Q: What chemical problem does this site pose for a binder?

A: The target, a rhodanese-like domain-containing protein from Veillonellaceae, presents helices and loops where greasy side chains lie close to charged ones. A binder has to cover the nonpolar surface without stranding those charges away from water or a partner. All structures and binding changes here are computational predictions, not observations.

Q: These are the sequences, with residues numbered sequentially along each chain rather than by an antibody scheme.

Target: MKKVFIALTILLSCYVSANANYQITDTLDSSATYIDIRSINAKERLGADMKGAIWVDPHSLMDINDFLKSADKKKKYIIFCSCPHEEYSTALAEMMNREGFENIFILKDGWDVISNHHLTVRRSLL

Starting nanobody: QVQLVESGGGLVQPGGSLRLSCAASGFTFSDALMNWYRQVPGQGLEWVTSIFPWGYKRYADSVKGRFTVSRDNPKSTVSLQMNSLKPEDTGVYYCMALLLDEYVTYHWGQGTQVTVSS

Folding the sequences together gives this model.
Amino acid sequence: MKKVFIALTILLSCYVSANANYQITDTLDSSATYIDIRSINAKERLGADMKGAIWVDPHSLMDINDFLKSADKKKKYIIFCSCPHEEYSTALAEMMNREGFENIFILKDGWDVISNHHLTVRRSLL
Amino acid sequence: QVQLVESGGGLVQPGGSLRLSCAASGFTFSDALMNWYRQVPGQGLEWVTSIFPWGYKRYADSVKGRFTVSRDNPKSTVSLQMNSLKPEDTGVYYCMALLLDEYVTYHWGQGTQVTVSS
């Protein structure tokens, strides 16, 4: 009972933000630049990557800051994770918004959507 | 084997301060998204704040400017400094860890009572 309420609360909290300038999308866009913010452990566990996505390591503050500083802020970005309620994608979207990125989208259901649409390549085991 | 143990709750007057602590064990703490939730009487569970592995912090609008979350990875603890407390902050405060290692899992503490009353 308690865990069910917690899951619903987490979902609402992850998407509600005052003055948000990013959007949730449930559709893929072939013209967008995709940002993978899955941890290396999640990428290994899932055994696949999205072809052409830019990986930003959520366990590396330097990697996150390098992306925010150097990326083209005018491009359309779709951020995805394997998080149950897009927690990591939402955090990165908020940081991108503060840095002046113009077209920020969070992919609802993230990796599940990517993997179900044949957009993946298997990770090398070596 | 995962354990989260909250402490630091108590009775405080409006305008007062409390510092909550959550001691964690049984998982790689530095990889976890750490969260505080509260159960307010007559309401459901409410998200209060999150602190991400890279140190990014998010707060519910109702606590921004009054509450500060922090983590100490070497000591496997997350803390919540609560200032300018109001009667509506009364509730049971829970620490929660979200882990993305082997499977997406949620781990919850047992909670600590905070009562703001004159």

How do they meet?

A: The nanobody's CDR2 covers a patch around the target's Tyr88, Ala91 and Met95, CDR1 reaches the target's His59 and Glu87, and CDR3 runs past its Arg45. Mutations are all in the nanobody, and each variant is compared with the baseline, the best design so far.

Q: What does L98H do in CDR3?

A: It is computed to be neutral, so the baseline stays. Histidine lies against the target's Glu87 just as leucine does. The pose shifts and the binder's Asp31 gains a backbone hydrogen bond to the target's His59, with no net benefit.

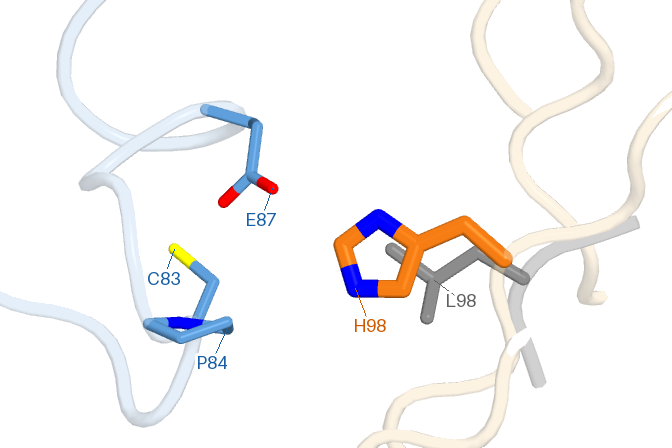
L98H near the target's Cys83, Pro84 and Glu87, with the old side chain gray, the new one orange and target residues blue. Only one of the repeated predictions is pictured each time, with dashes for its possible hydrogen bonds; a bond that most other predictions lack is treated as absent in the text.

Q: And F52W, in CDR2?

A: That is computed to be strongly unfavorable. Phe52 nestles against the target's Glu87, Tyr88 and Ala91, whereas the tryptophan variant cannot be placed reliably. The larger ring may not fit.

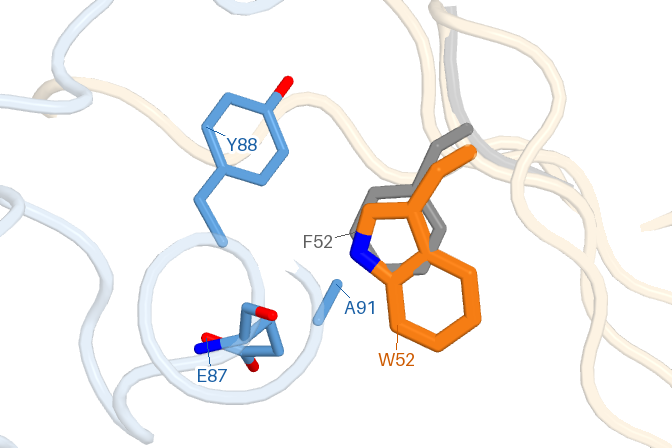
F52W with the target's Glu87, Tyr88 and Ala91.

Q: How does Y56E fare?

A: It too is computed to be highly unfavorable. CDR2's Tyr56 covers the target's Ala91, Met95 and Arg98 and hydrogen-bonds to Glu94. No dependable pose emerges with glutamate, which plausibly sacrifices that cover and sets like charges together.

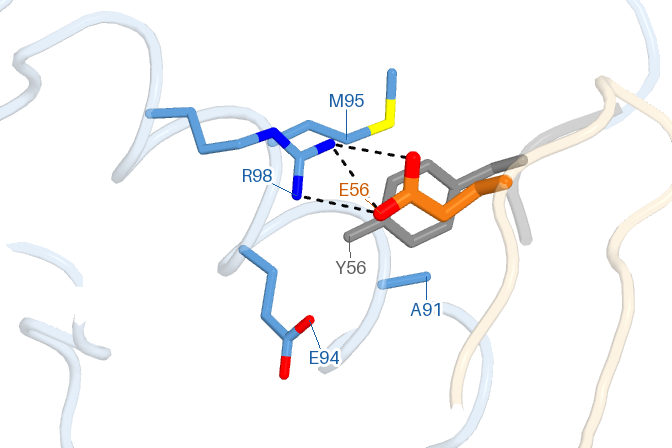
Y56E with the target's Ala91, Glu94, Met95 and Arg98.

Q: What about R58H, in the same loop?

A: The computed effect is very unfavorable. Arg58 forms a salt bridge with the target's Glu94, and with histidine the binding arrangement becomes uncertain. Being shorter and mostly uncharged, histidine probably cannot replace that pairing.

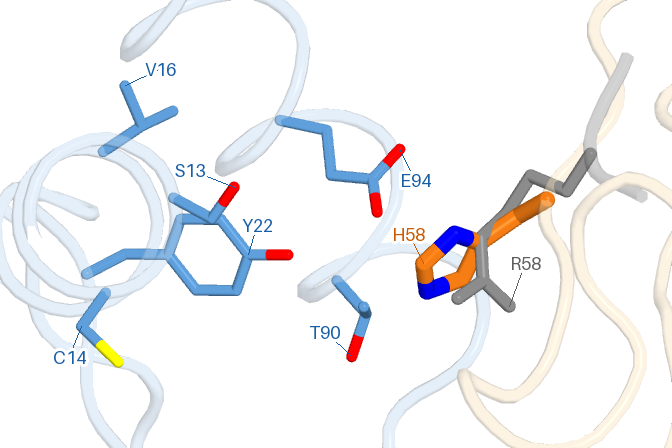
R58H with nearby target residues, including Thr90 and Glu94.

Q: What happens with Y106G, in CDR3?

A: This mutation is computed to be favorable and joins the baseline. Tyr106 rests on the target's Ile10, while glycine makes no lasting contact. The pose shifts: the binder's Leu100 gains the target's Ser39 and Pro58, and its Tyr103 gains Arg45, though its Val104 leaves Pro84. Removing the ring may let the loop settle better.

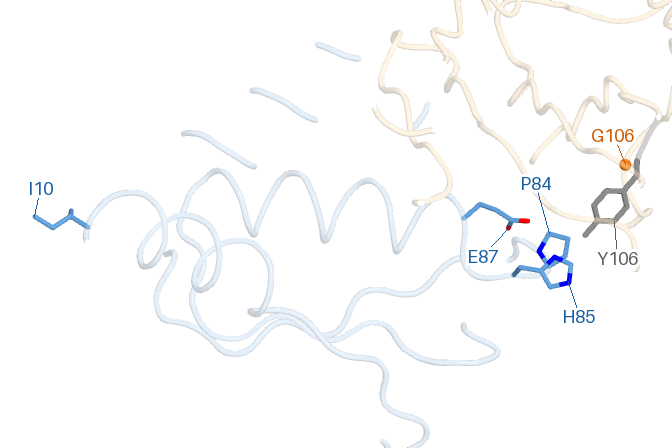
Y106G with the target's Ile10, Pro84, His85 and Glu87.

Q: On that baseline, what does F52L do?

A: It is computed to be severely unfavorable. Phenylalanine's contacts with the target's Glu87, Tyr88 and Ala91 give way to an unresolved pose. Since both leucine and tryptophan lose, shape seems to matter beyond greasiness.

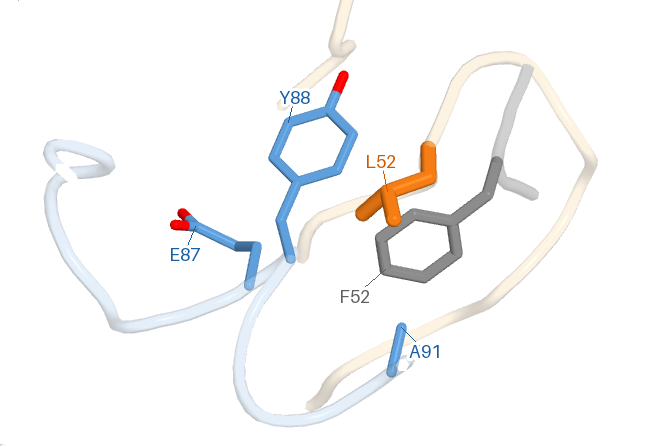
F52L with the target's Glu87, Tyr88 and Ala91.

Q: And R58H, now alongside Gly106?

A: Again the computed change is strongly unfavorable. Without the arginine that pairs with the target's Glu94, no trustworthy pose is found, so the apparent need for that bridge persists.

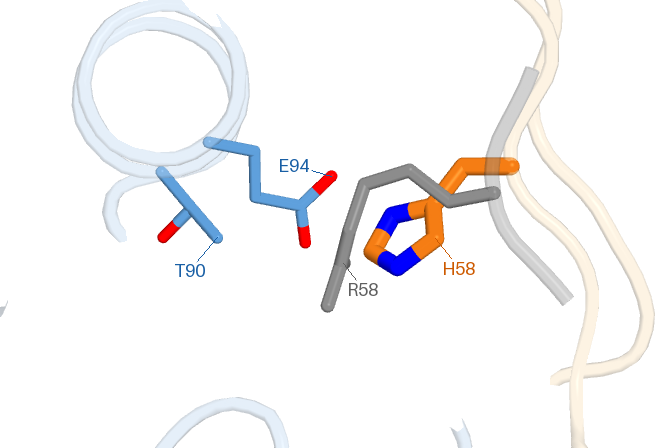
R58H with the target's Thr90 and Glu94.

Q: What comes of L100Y, in CDR3?

A: It is computed to be unfavorable. Leu100 fits against the target's Ser39, Pro58, Cys83 and Tyr88, but tyrosine only grazes Ser39, Ala42, His59 and Tyr88. The binder's Asp101 also loses its backbone hydrogen bond to the target's Arg45. In this loop setting, the ring seems to seat poorly.

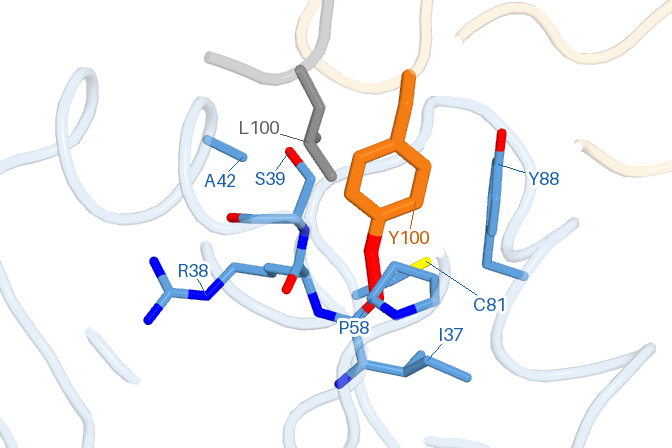
L100Y with target residues including Ser39, Ala42, Pro58 and Tyr88.

Q: What about W54F, in CDR2?

A: The computed result is essentially unchanged, and Trp54 stays. Phenylalanine keeps the target's Leu61, Ile64, Tyr88 and Met95 but gives up Pro58 and Ala91. The binder's Tyr56 gains a hydrogen bond to the target's Arg98, which may compensate.

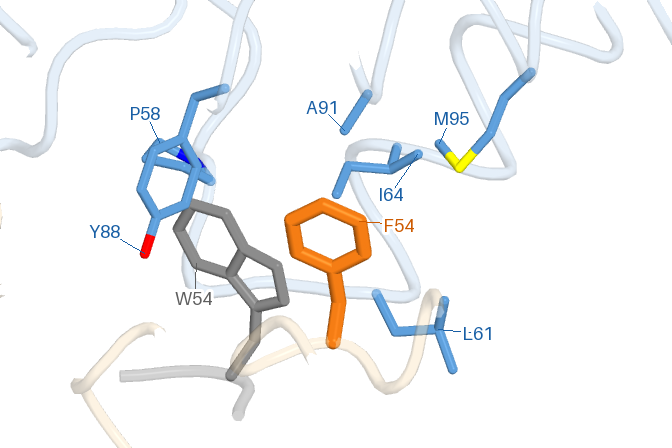
W54F with the target's Pro58, Leu61, Ile64, Tyr88, Ala91 and Met95.

Q: How does V104D do in CDR3?

A: The mutation is computed to be unfavorable. Val104 has no stable target contact in this baseline, and aspartate merely brushes the target's Pro84. The pose moves and the binder's Leu100 loses the target's Cys83, so the cost may be indirect.

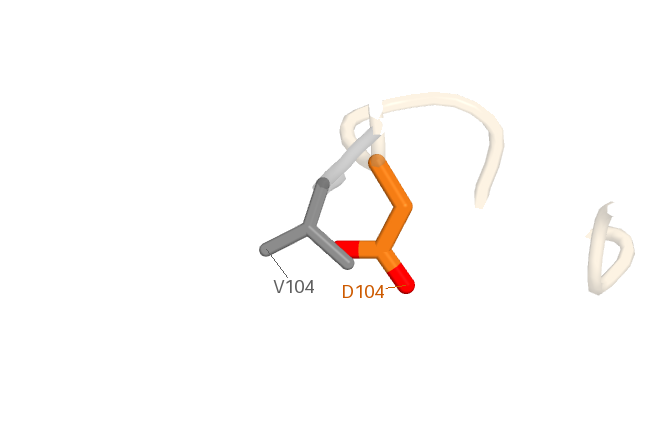
V104D, with the old binder laid onto the new pose and no target residue close enough to draw.

Q: And F52Y?

A: Adding the hydroxyl is computed to be unfavorable, though less so than the other replacements here. Tyrosine keeps the target's Tyr88 and Ala91 but loses Glu87, and in the shifted pose the binder's Leu33 leaves Tyr88. The space appears closely matched to phenylalanine.

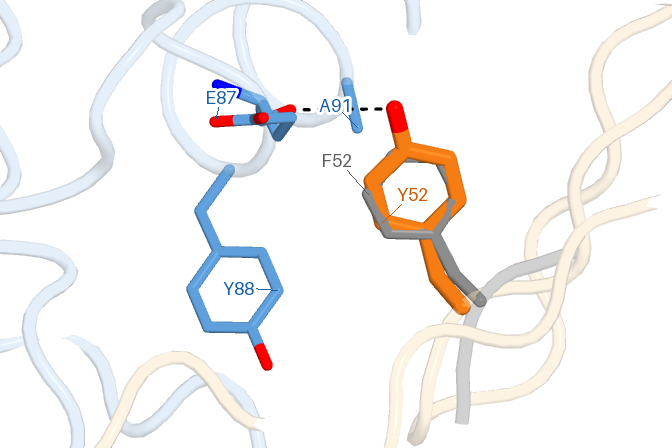
F52Y with the target's Glu87, Tyr88 and Ala91.

Q: What does L33V do in CDR1?

A: It is computed to be markedly unfavorable. Leu33 presses against the target's Glu87 and Tyr88, while the shorter valine hardly reaches Tyr88. As the pose shifts, the binder's Trp54 and Leu100 also shed contacts, suggesting that leucine's reach steadies the wider interface.

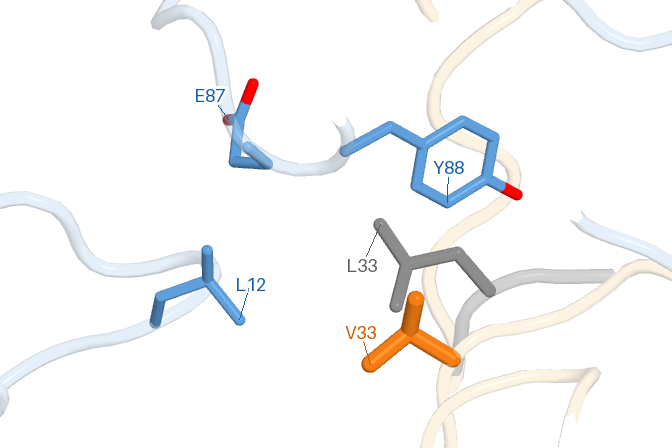
L33V with the target's Leu12, Glu87 and Tyr88.

Q: What about D101R, in CDR3?

A: The charge reversal is computed to be strongly unfavorable. Asp101 hydrogen-bonds to the target's Ser39 and Asn41 and, through its backbone, to Arg45. Arginine retains just a glancing touch on Asn41, and its positive charge probably sits badly near Arg45.

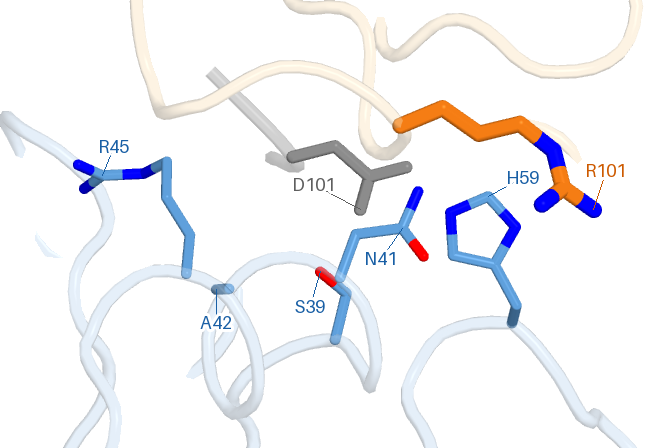
D101R with the target's Ser39, Asn41, Ala42, Arg45 and His59.

Q: And Y103D, in that same loop?

A: It is computed to be favorable and is carried forward with Y106G. Tyr103 lies against the target's Arg45 and Leu46, and aspartate keeps only Arg45. The contacts alone do not explain the gain, though negative charge near that arginine may help.

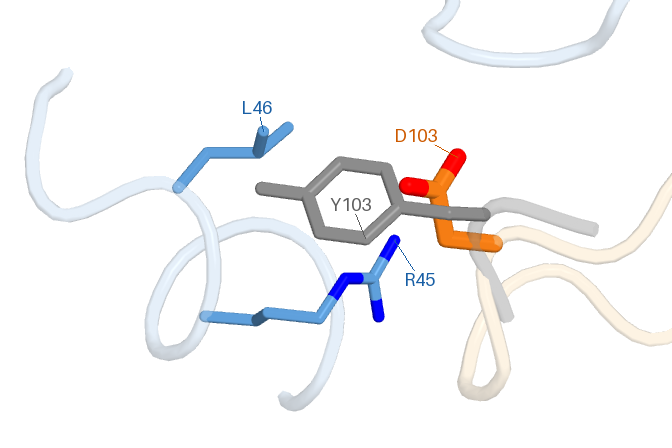
Y103D with the target's Arg45 and Leu46.

Q: What does G106R do to this baseline?

A: The computed effect is unfavorable. Where glycine has no steady contact, arginine skims the target's Pro84 and His85, and the binder's Leu100 loses the target's Pro58. As with the original tyrosine, bulk here may hinder the loop's seating.

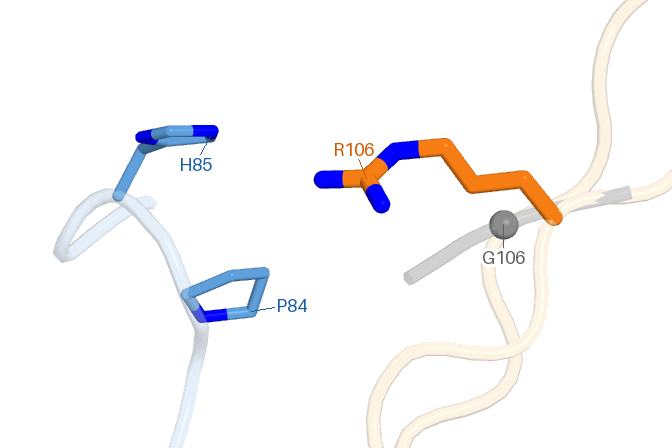
G106R with the target's Pro84 and His85.

Q: How does V104D fare next to Asp103?

A: It is still computed to be unfavorable. Unlike the unengaged valine, aspartate forms a salt bridge with the target's Arg45 and touches Ser82. But the pose shifts, separating the binder's Asp31 from the target's His59 and its Pro53 from Tyr88. Those losses may outweigh the new bridge.

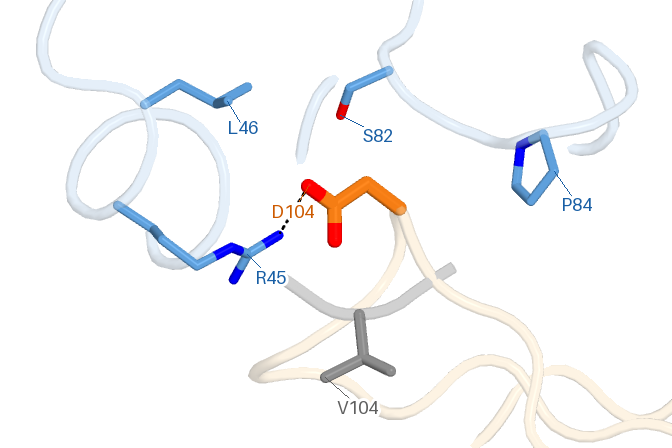
V104D with the target's Arg45, Leu46, Ser82 and Pro84, the old binder laid onto the new pose.

Q: And L100Y with Asp103 present?

A: Here it is computed to be favorable, and it is kept. Tyrosine trades leucine's contacts with the target's Ser39, Pro58, Cys83 and Tyr88 for a place against Arg45. In the shifted pose, the binder's Asp31 hydrogen-bonds to the target's His59, and its Asp101 gains Ala42 and the Ser39 backbone while losing Asn41. Only Y103D separates this from the earlier L100Y variant, so removing one tyrosine may make room for another beside Arg45.

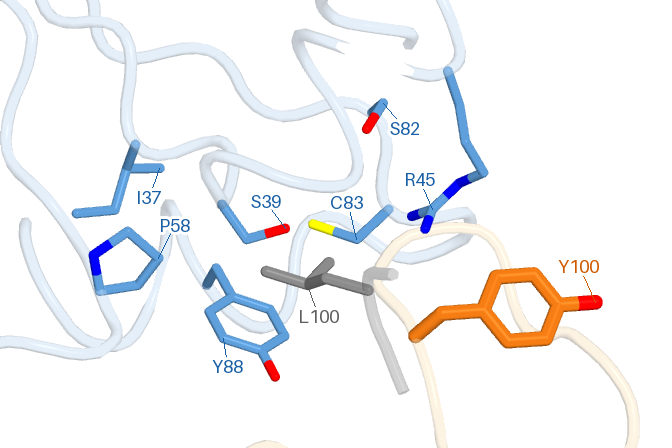
L100Y with target residues including Ser39, Arg45, Pro58, Cys83 and Tyr88.

Q: Which design comes out best overall?

A: The one carrying L100Y+Y103D+Y106G, all in CDR3. Its predicted binding is far more favorable than the starting nanobody's, and its interface is modelled with confidence.

Final nanobody: QVQLVESGGGLVQPGGSLRLSCAASGFTFSDALMNWYRQVPGQGLEWVTSIFPWGYKRYADSVKGRFTVSRDNPKSTVSLQMNSLKPEDTGVYYCMALLYDEDVTGHWGQGTQVTVSS

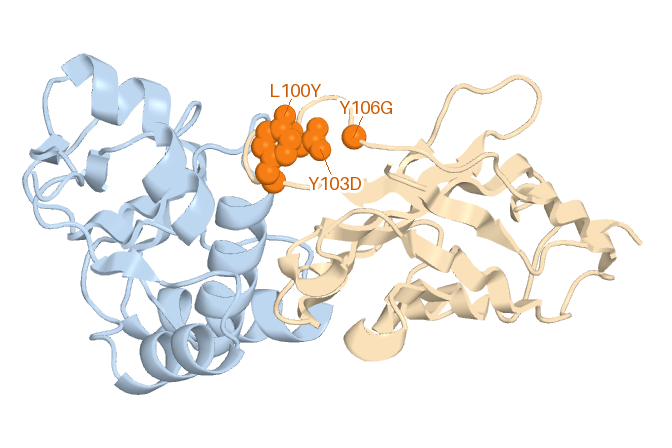
The final complex, with the target pale blue, the binder pale orange and side chains that differ from the start as orange spheres.

Q: So what does this target want from a binder?

A: The predictions favor close-fitting nonpolar side chains around the target's Tyr88: leucine at binder position 33, phenylalanine at 52, and an aromatic at 54, either tryptophan or phenylalanine. Beside them, the binder's Tyr56 and Arg58 supply a hydrogen bond and a salt bridge to the target's Glu94.

Around the target's Arg45, they favor an acidic CDR3. The binder's Asp101 and Glu102 both form salt bridges with it in the final model, and aspartate is preferred to tyrosine at 103. Tyrosine at 100 helps only with Asp103 in place, and glycine does best of the residues tried at 106.

They argue against reshaping Phe52, shortening Leu33, putting glutamate at 56 or histidine at 58, reversing the charge at 101, and adding bulk at 106. Acid is not welcome everywhere, either: aspartate at 104 is predicted to weaken binding even when it pairs with the target's Arg45.